The target was the 23S rRNA methyltransferase RlmB from Bacteroidota: MPAGDRKLRTHELGRPAPADLHALPRRPVRVLLDDVRSRHNVGSVFRTADAFAIEGITLCGFTPLPPHREIEKTALGATATVPWDHAPEAVAAVRQLQARGYRVLAVEQTLQATPLTDLAHPPGGPLALVFGNELHGVGDAVIEACDGCLSIPQQGAKHSLNVSVCAGVVLWWFAGR

The starting design was a 66-residue minibinder: DAELSEADRELARRYKEWLEEQGVDVSDPEAIMRFIDRLPDPGERREDRRLKKAEMRRRIRELLAQ

Structure prediction before any mutation:
């Protein structure tokens, strides 16, 4: 450890008291998980959403739901602090958010995807971000329903990032800065 | 049902499997509806929450009526 430096203790992190959680402002940024299958990834997204005060998470299609031991292992209590709901069909969830004024962007490596770094932060209005299946990404019908795609610029590897890592980068861009 | 698309029939089959993964007895339609009713619905207003839940129940009944 460098001289004069130390790790912060848990009580020094400025965390809100439980009674104050509902009073904290949340960024108008939402997450949709489109058939994300790993419980570890679901829990990790919850933890990230809590860290950046994300408005809420919609668990679409066949995405596993809390409570589950494997989700809670990575969520570390965030399933109790981050609002969430379920949508049987991701396309319907996208359309409902659009009707409520959200711009809905799929996080996908597509030919016409906007690089993340070209997008405004904070966003100009309510924003929803769709993250997809670990194997197949965001479903084609879901992409077609969205207002567009965004990608994380990458200089080295051509392979996609793990979905929970991807969520960390994207959510920090819009809500952590 | 001749009105359901092939995509809707596939969705219904996979949704039943998913419900089983969540611990729901898919042979019991009331168990399915109780599971749906227990899901969180953090809608902004009470009426919005009621409408979203009602729409979800109707769609799931439609898909699983096969």
């Amino acid at each position: 450890m460098p001289a004069g430096d130390r790790k912060l203790r848990t009580h020094e992190l400025g965390r809100p008291a439980p009674a104050d959680l509902h009073a904290l402002p949340r960024r108008p940024v939402r997450v949709l998980l489109d058939d994300v299958r790993s419980r570890h990834n679901v829990g990790s997204v919850f933890r990230t959403a809590d860290a950046f005060a994300i408005e809420g998470i919609t668990l679409c299609g066949f995405t596993p739901l809390p409570p589950h031991r494997e989700i809670e292992k990575t969520a570390l209590g965030a399933t109790a602090t981050v609002p969430w709901d379920h949508a049987p069909e991701a396309v319907a969830a996208v359309r409902q958010l659009q009707a409520r004024g959200y711009r809905v962007l799929a996080v996908e490596q597509t030919l016409q995807a906007t690089p993340l770094t070209d997008l405004a932060h904070p966003p100009g209005g309510p924003l929803a971000l769709v993250f997809g299946n670990e194997l197949h990404g965001v479903g084609d019908a879901v992409i077609e329903a969205c207002d567009g795609c965004l990608s994380i610029p990458q200089q080295g590897a051509k392979h996609s990032l793990n979905v929970s890592v991807c969520a960390g980068v994207v959510l920090w861009w819009f809500a952590g800065r | 049902d001749a009105e359901l698309s092939e995509a809707d029939r596939e969705l219904a089959r996979r949704y039943k499997e998913w419900l089983e993964e969540q611990g729901v007895d898919v042979s019991d339609p009331e168990a399915i509806m109780r599971f749906i009713d227990r899901l969180p619905d953090p809608g902004e207003r009470r009426e919005d929450r009621r409408l979203k839940k009602a729409e979800m129940r109707r769609r799931i009944r439609e898909l699983l009526a096969q």

The binder's three helices and a connecting loop faced a site comprising the target's Phe62 to Leu65 loop and its Trp84 to Glu89 segment. All structures and changes in binding were computed, and none was checked by experiment.

## Design 1: Arg14

The edit was arginine 14 to tryptophan, in helix 1, where arginine packed on the target's Phe62. The mutant was predicted to bind far less avidly than the start. No reliable pose emerged, perhaps because a rigid, neutral ring could not replace a flexible, charged chain.

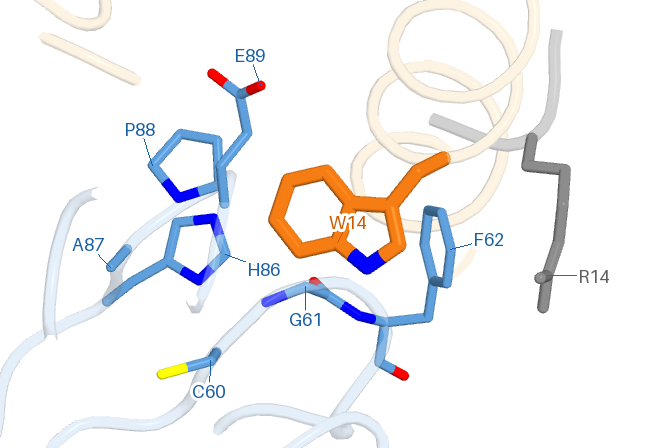
Arginine 14 to tryptophan, overlaid on the earlier pose near target Phe62 and Pro88, with the old side chain gray, the new orange and target residues blue. These views use one predicted model apiece and draw its polar contacts as dashes; the text counts only contacts that most of the models share.

## Design 2: Leu11

Leucine 11, which lay against the target's Phe62 and Glu89, was changed to methionine. The variant showed essentially unchanged predicted binding and was not kept. Methionine touched only Phe62, suggesting that the Glu89 contact mattered little.

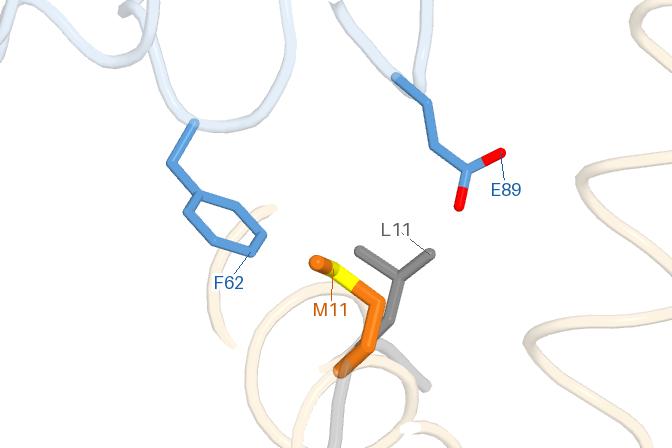
Leucine 11 to methionine, beside target Phe62 and Glu89.

## Design 3: Arg14

Next came arginine 14 to isoleucine, again beside the target's Phe62. This hurt predicted binding badly and left the pose uncertain. With both hydrophobic replacements faring poorly, the position probably needed charge or flexible reach.

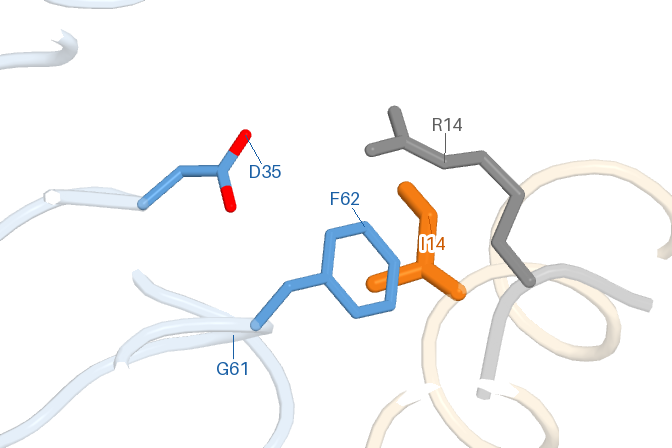
Arginine 14 to isoleucine, overlaid on the earlier pose near target Asp35 and Phe62.

## Design 4: Asp41

Aspartate 41, a loop residue with no steady target contact, was changed to methionine. Predictions placed this far above the start, making it the best design so far.

Methionine packed on the target's Pro88. The binder's Pro40 gained contact with target Asp85 and a backbone-to-backbone hydrogen bond with His86, while its Glu21 formed a backbone hydrogen bond with target Arg39. The binder's Tyr15 let go of target His86 and Pro88, and its Leu11 of Glu89. A nonpolar side chain probably suited the proline ring and helped seat the loop along the target's strand.

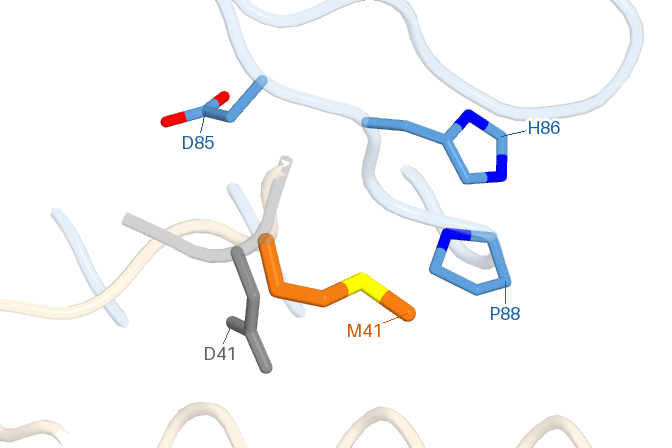
Aspartate 41 to methionine near target His86 and Pro88, with the old binder overlaid on the new pose.

## Design 5: Tyr15

With Met41 carried forward, tyrosine 15, resting on the target's Phe62, was changed to arginine. The mutant was expected to bind less avidly than the best design so far. Arginine still reached Phe62, but the binder's neighboring Arg14 lost a salt bridge it had formed with target Asp35. An aromatic ring may have been the better partner for phenylalanine.

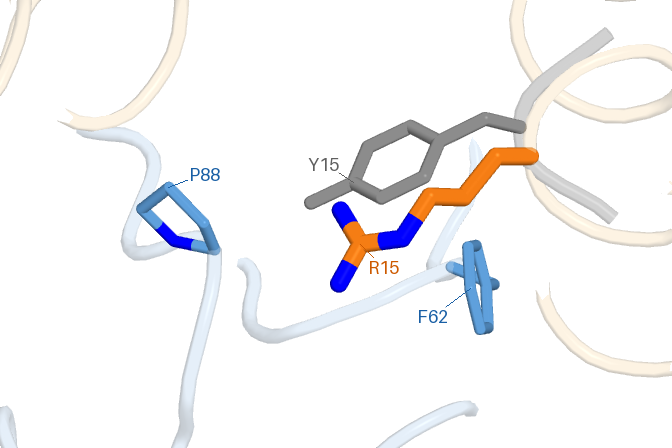
Tyrosine 15 to arginine, beside target Phe62 and Pro88.

## Design 6: Gln22

The edit was glutamine 22 to glutamate, where glutamine hydrogen-bonded to the backbone of the target's Leu65. The variant showed sharply reduced predicted binding. The pose shifted, and glutamate only grazed target Arg69. Unlike an amide, a carboxylate cannot donate a hydrogen bond, which may explain the loss.

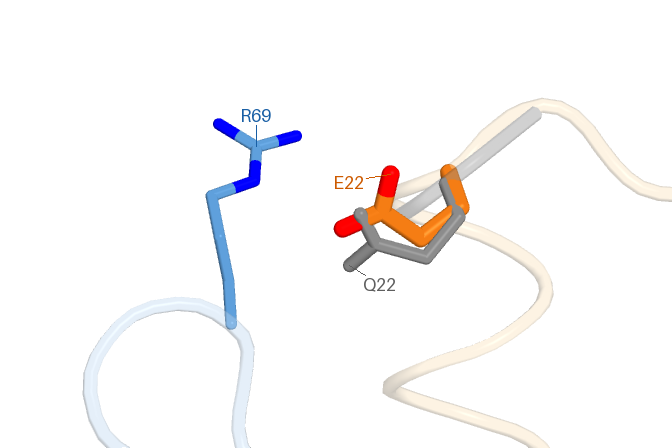
Glutamine 22 to glutamate near target Arg69, with the old binder overlaid on the new pose.

## Design 7: Leu64

Leucine 64, in helix 3 and without a steady target contact, was changed to phenylalanine. This neither helped nor hurt predicted binding, and leucine stayed. The ring found no partner either, so the position probably lay outside the interface.

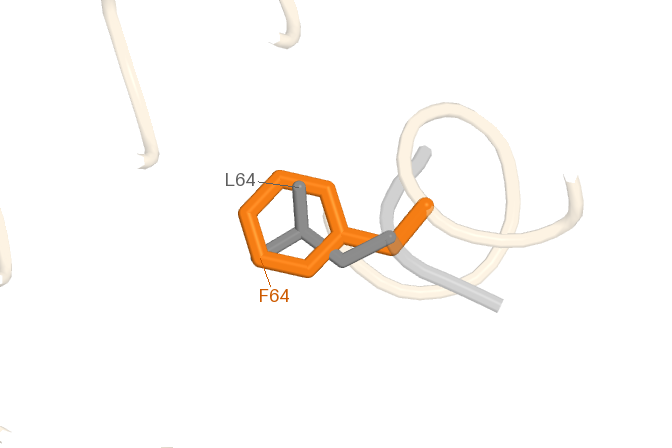
Leucine 64 to phenylalanine, with no target residue close enough to draw.

## Design 8: Phe35, Leu39, Pro40 and Arg59

The edits were phenylalanine 35 to leucine, leucine 39 to isoleucine, proline 40 to serine and arginine 59 to phenylalanine. Phe35 had brushed target Leu65, Leu39 and Pro40 had lined the target's Trp84 to His86 strand, and Arg59 no longer had a steady partner. Predictions put the combination far below the best design so far. It had no dependable pose, and no single edit could be blamed.

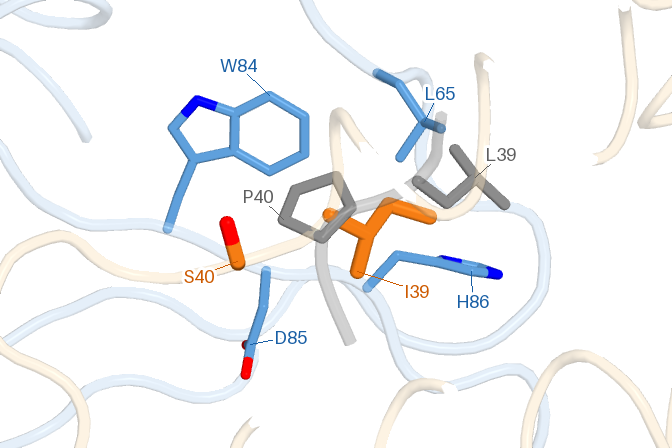
Proline 40 to serine and leucine 39 to isoleucine, near target Trp84, Asp85 and His86.

## Design 9: Pro40

Proline 40 was changed to alanine. Proline had packed on the target's Trp84 and Asp85 and bonded through its backbone to His86. The mutant was predicted to bind less avidly. Alanine kept the Asp85 contact and the hydrogen bond but lost Trp84, so the proline ring probably supplied useful packing, and perhaps stiffness.

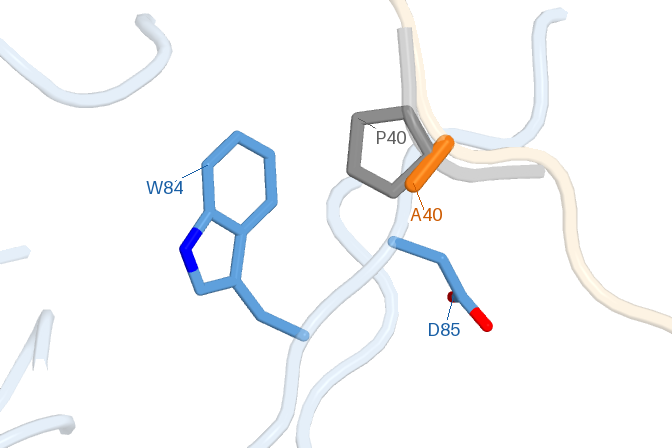
Proline 40 to alanine, beside target Trp84 and Asp85.

## Design 10: Phe35

The edit was phenylalanine 35 to methionine, in helix 2, where the ring brushed the target's Leu65. The variant showed about the same predicted binding and was set aside. Methionine made equally light contact, suggesting that either hydrophobic residue served.

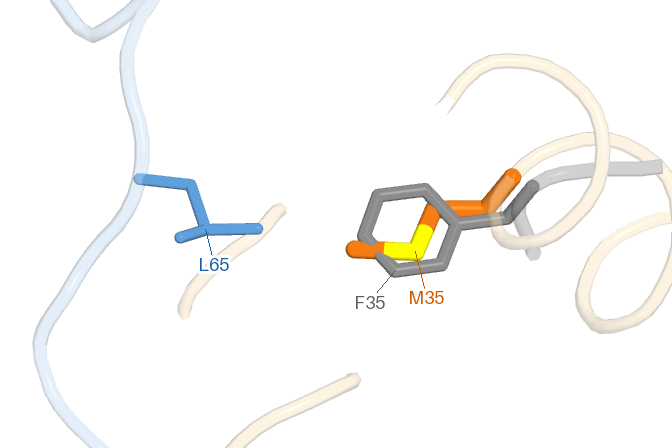
Phenylalanine 35 to methionine, beside target Leu65.

## Design 11: Arg59

Arginine 59, lacking a steady target contact, was changed to histidine. This hurt predicted binding greatly. Histidine packed on and hydrogen-bonded to the target's Glu89, but the pose moved. The binder's Tyr15 regained target His86 and Pro88, while its Leu11, Arg14 and Glu21 lost their links to target Phe62, Asp35 and Arg39, respectively. The new contacts apparently did not repay those losses.

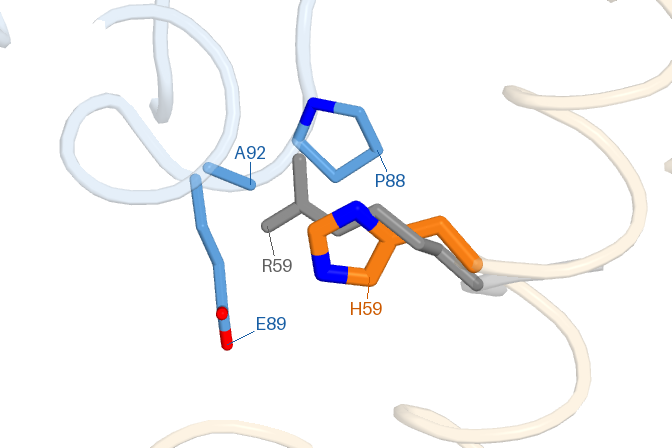
Arginine 59 to histidine near target Glu89, with the old binder overlaid on the new pose.

## Design 12: Arg14, Glu21, Pro42 and Met56

The edits were arginine 14 to lysine, glutamate 21 to aspartate, proline 42 to leucine and methionine 56 to phenylalanine. On the target, the old residues had touched, in order, Asp35 and Phe62, Arg39, Asp85 and Ala87, and His86 and Pro88. Predictions placed the combination above the best design so far, and all four edits were carried forward.

Leu42 kept proline's partners, added target Thr58, Ala93 and Gln96, and formed a backbone-to-backbone hydrogen bond with His86, which proline, having no amide hydrogen, could not donate. Asp21 made a salt bridge with target Arg39, Lys14 retained only Phe62, and Phe56 only Pro88. The binder's Gly43 gained a backbone hydrogen bond to target Gln96, while its Glu44 lost a salt bridge with Arg100. The wider packing and new bonds plausibly helped, but no edit was tested alone.

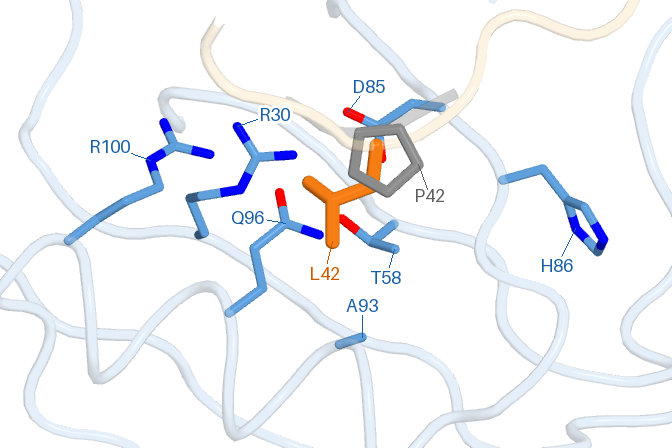
Proline 42 to leucine, among target Thr58, Asp85, His86, Ala93 and Gln96.

## Design 13: Leu11

Leucine 11, packed on the target's Phe62, was changed to isoleucine. The mutant was expected to bind much as the best design so far did, and was not kept. Isoleucine scarcely reached Phe62, so close packing here seemed dispensable.

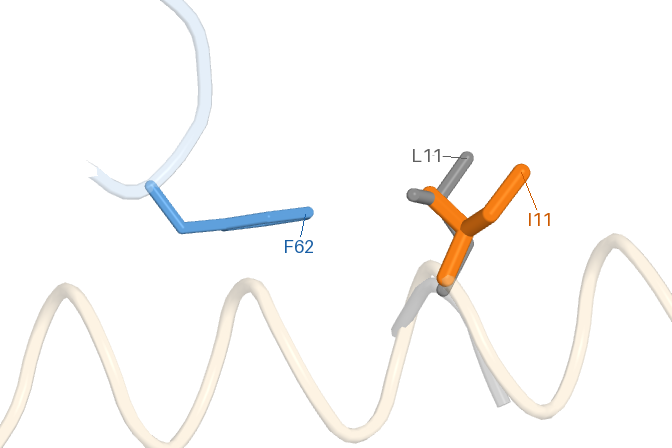
Leucine 11 to isoleucine, beside target Phe62.

## Design 14: Leu39

The edit was leucine 39 to alanine, where leucine rested on the target's His86. The variant showed essentially unchanged predicted binding, and leucine stayed. Alanine only skimmed target Leu65 and His86, but the binder's Phe35 and Phe56, respectively, now packed on them, possibly compensating.

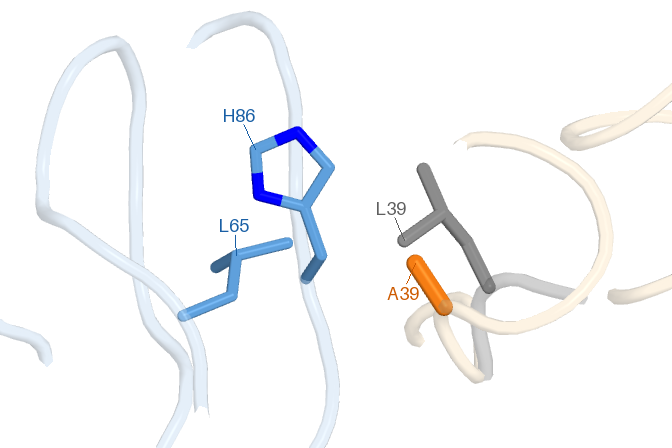
Leucine 39 to alanine, near target Leu65 and His86.

## Design 15: Leu11, Phe35, Pro40 and Leu42

The edits were leucine 11 to valine, phenylalanine 35 to aspartate, proline 40 to serine and leucine 42 to arginine. The first two positions had touched target Phe62 and Leu65, and the others had followed the target's strand around Asp85. Together they hurt predicted binding severely, leaving no trustworthy pose. Charges at formerly nonpolar contacts may have contributed, but the effects could not be separated.

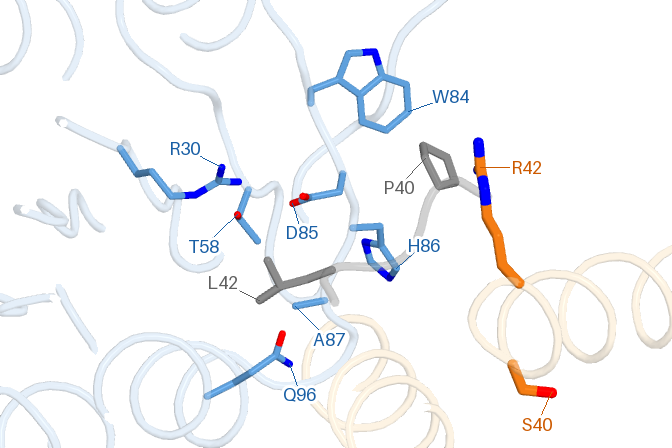
Leucine 42 to arginine and proline 40 to serine, overlaid on the earlier pose near target Thr58, Trp84 and Asp85.

## Design 16: Lys14, Phe35, Leu39 and Lys52

The edits were lysine 14 to alanine, phenylalanine 35 to alanine, leucine 39 to histidine and lysine 52 to glutamine. Lys14 and Leu39 had packed on target Phe62 and His86, while Phe35 and Lys52 had grazed Leu65 and Gln96. Predictions put this far below the best design so far, without a reliable pose. Losing the long, charged residue at 14 fitted earlier results, though any of the edits could have mattered.

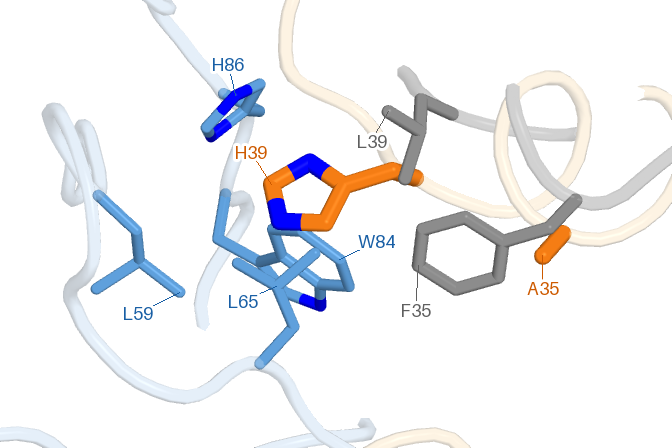
Leucine 39 to histidine and phenylalanine 35 to alanine, overlaid on the earlier pose near target Leu65, Trp84 and His86.

## Design 17: Trp18

Tryptophan 18 was changed to leucine. Tryptophan had packed on the target's Phe62, Leu65 and His86 and hydrogen-bonded to the Thr63 backbone. The mutant was predicted to bind less avidly. Leucine retained only Leu65, probably because it lacked the indole's breadth and hydrogen-bond donor. New contacts from the binder's Asp21 and Leu42 to target His68 and Leu97 apparently did not compensate.

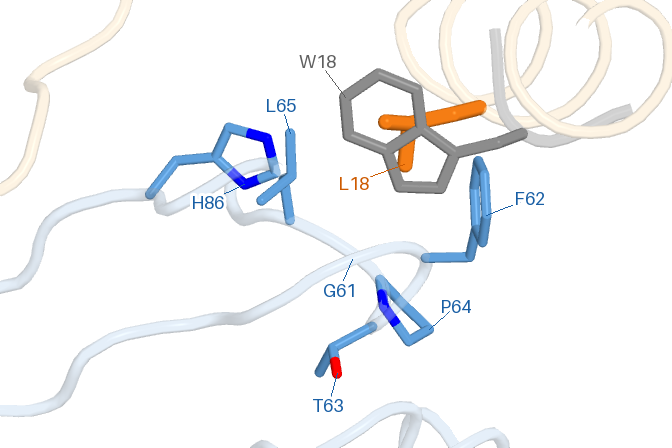
Tryptophan 18 to leucine, near target Phe62, Thr63, Leu65 and His86.

## What the predictions favor

Design 12 was the best overall, carrying Lys14, Asp21, Met41, Leu42 and Phe56, and was predicted to bind far better than the start: DAELSEADRELARKYKEWLEDQGVDVSDPEAIMRFIDRLPMLGERREDRRLKKAEFRRRIRELLAQ

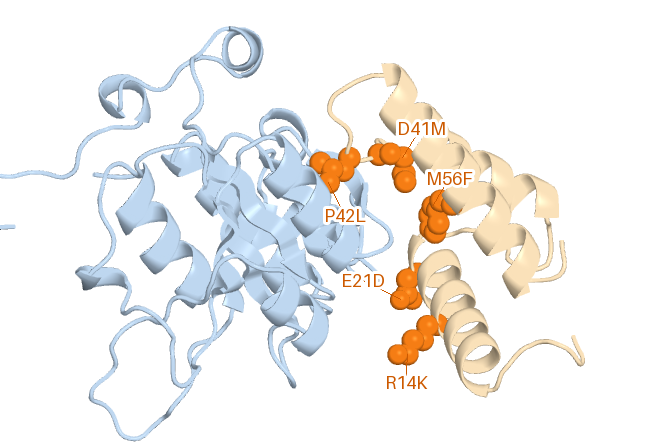
The final complex, with the target pale blue, the binder pale orange and side chains that differ from the start as orange spheres.

Around the target's Phe62 loop, the predictions favored a long, positive side chain at binder position 14, tyrosine at 15, tryptophan at 18 and a hydrogen-bonding amide at 22. Along the target's Trp84 to Pro88 segment, they favored proline at binder position 40 and methionine at 41, the only edit that improved predicted binding alone. Leucine at 42, aspartate at 21 and phenylalanine at 56 were supported only as part of a group.

Binder positions 11, 35, 39 and 64 tolerated the nonpolar replacements tried singly. The predictions argued against bulky or branched hydrophobic residues at 14, arginine at 15, smaller side chains at 18 or 40, a carboxylate at 22 and histidine at 59.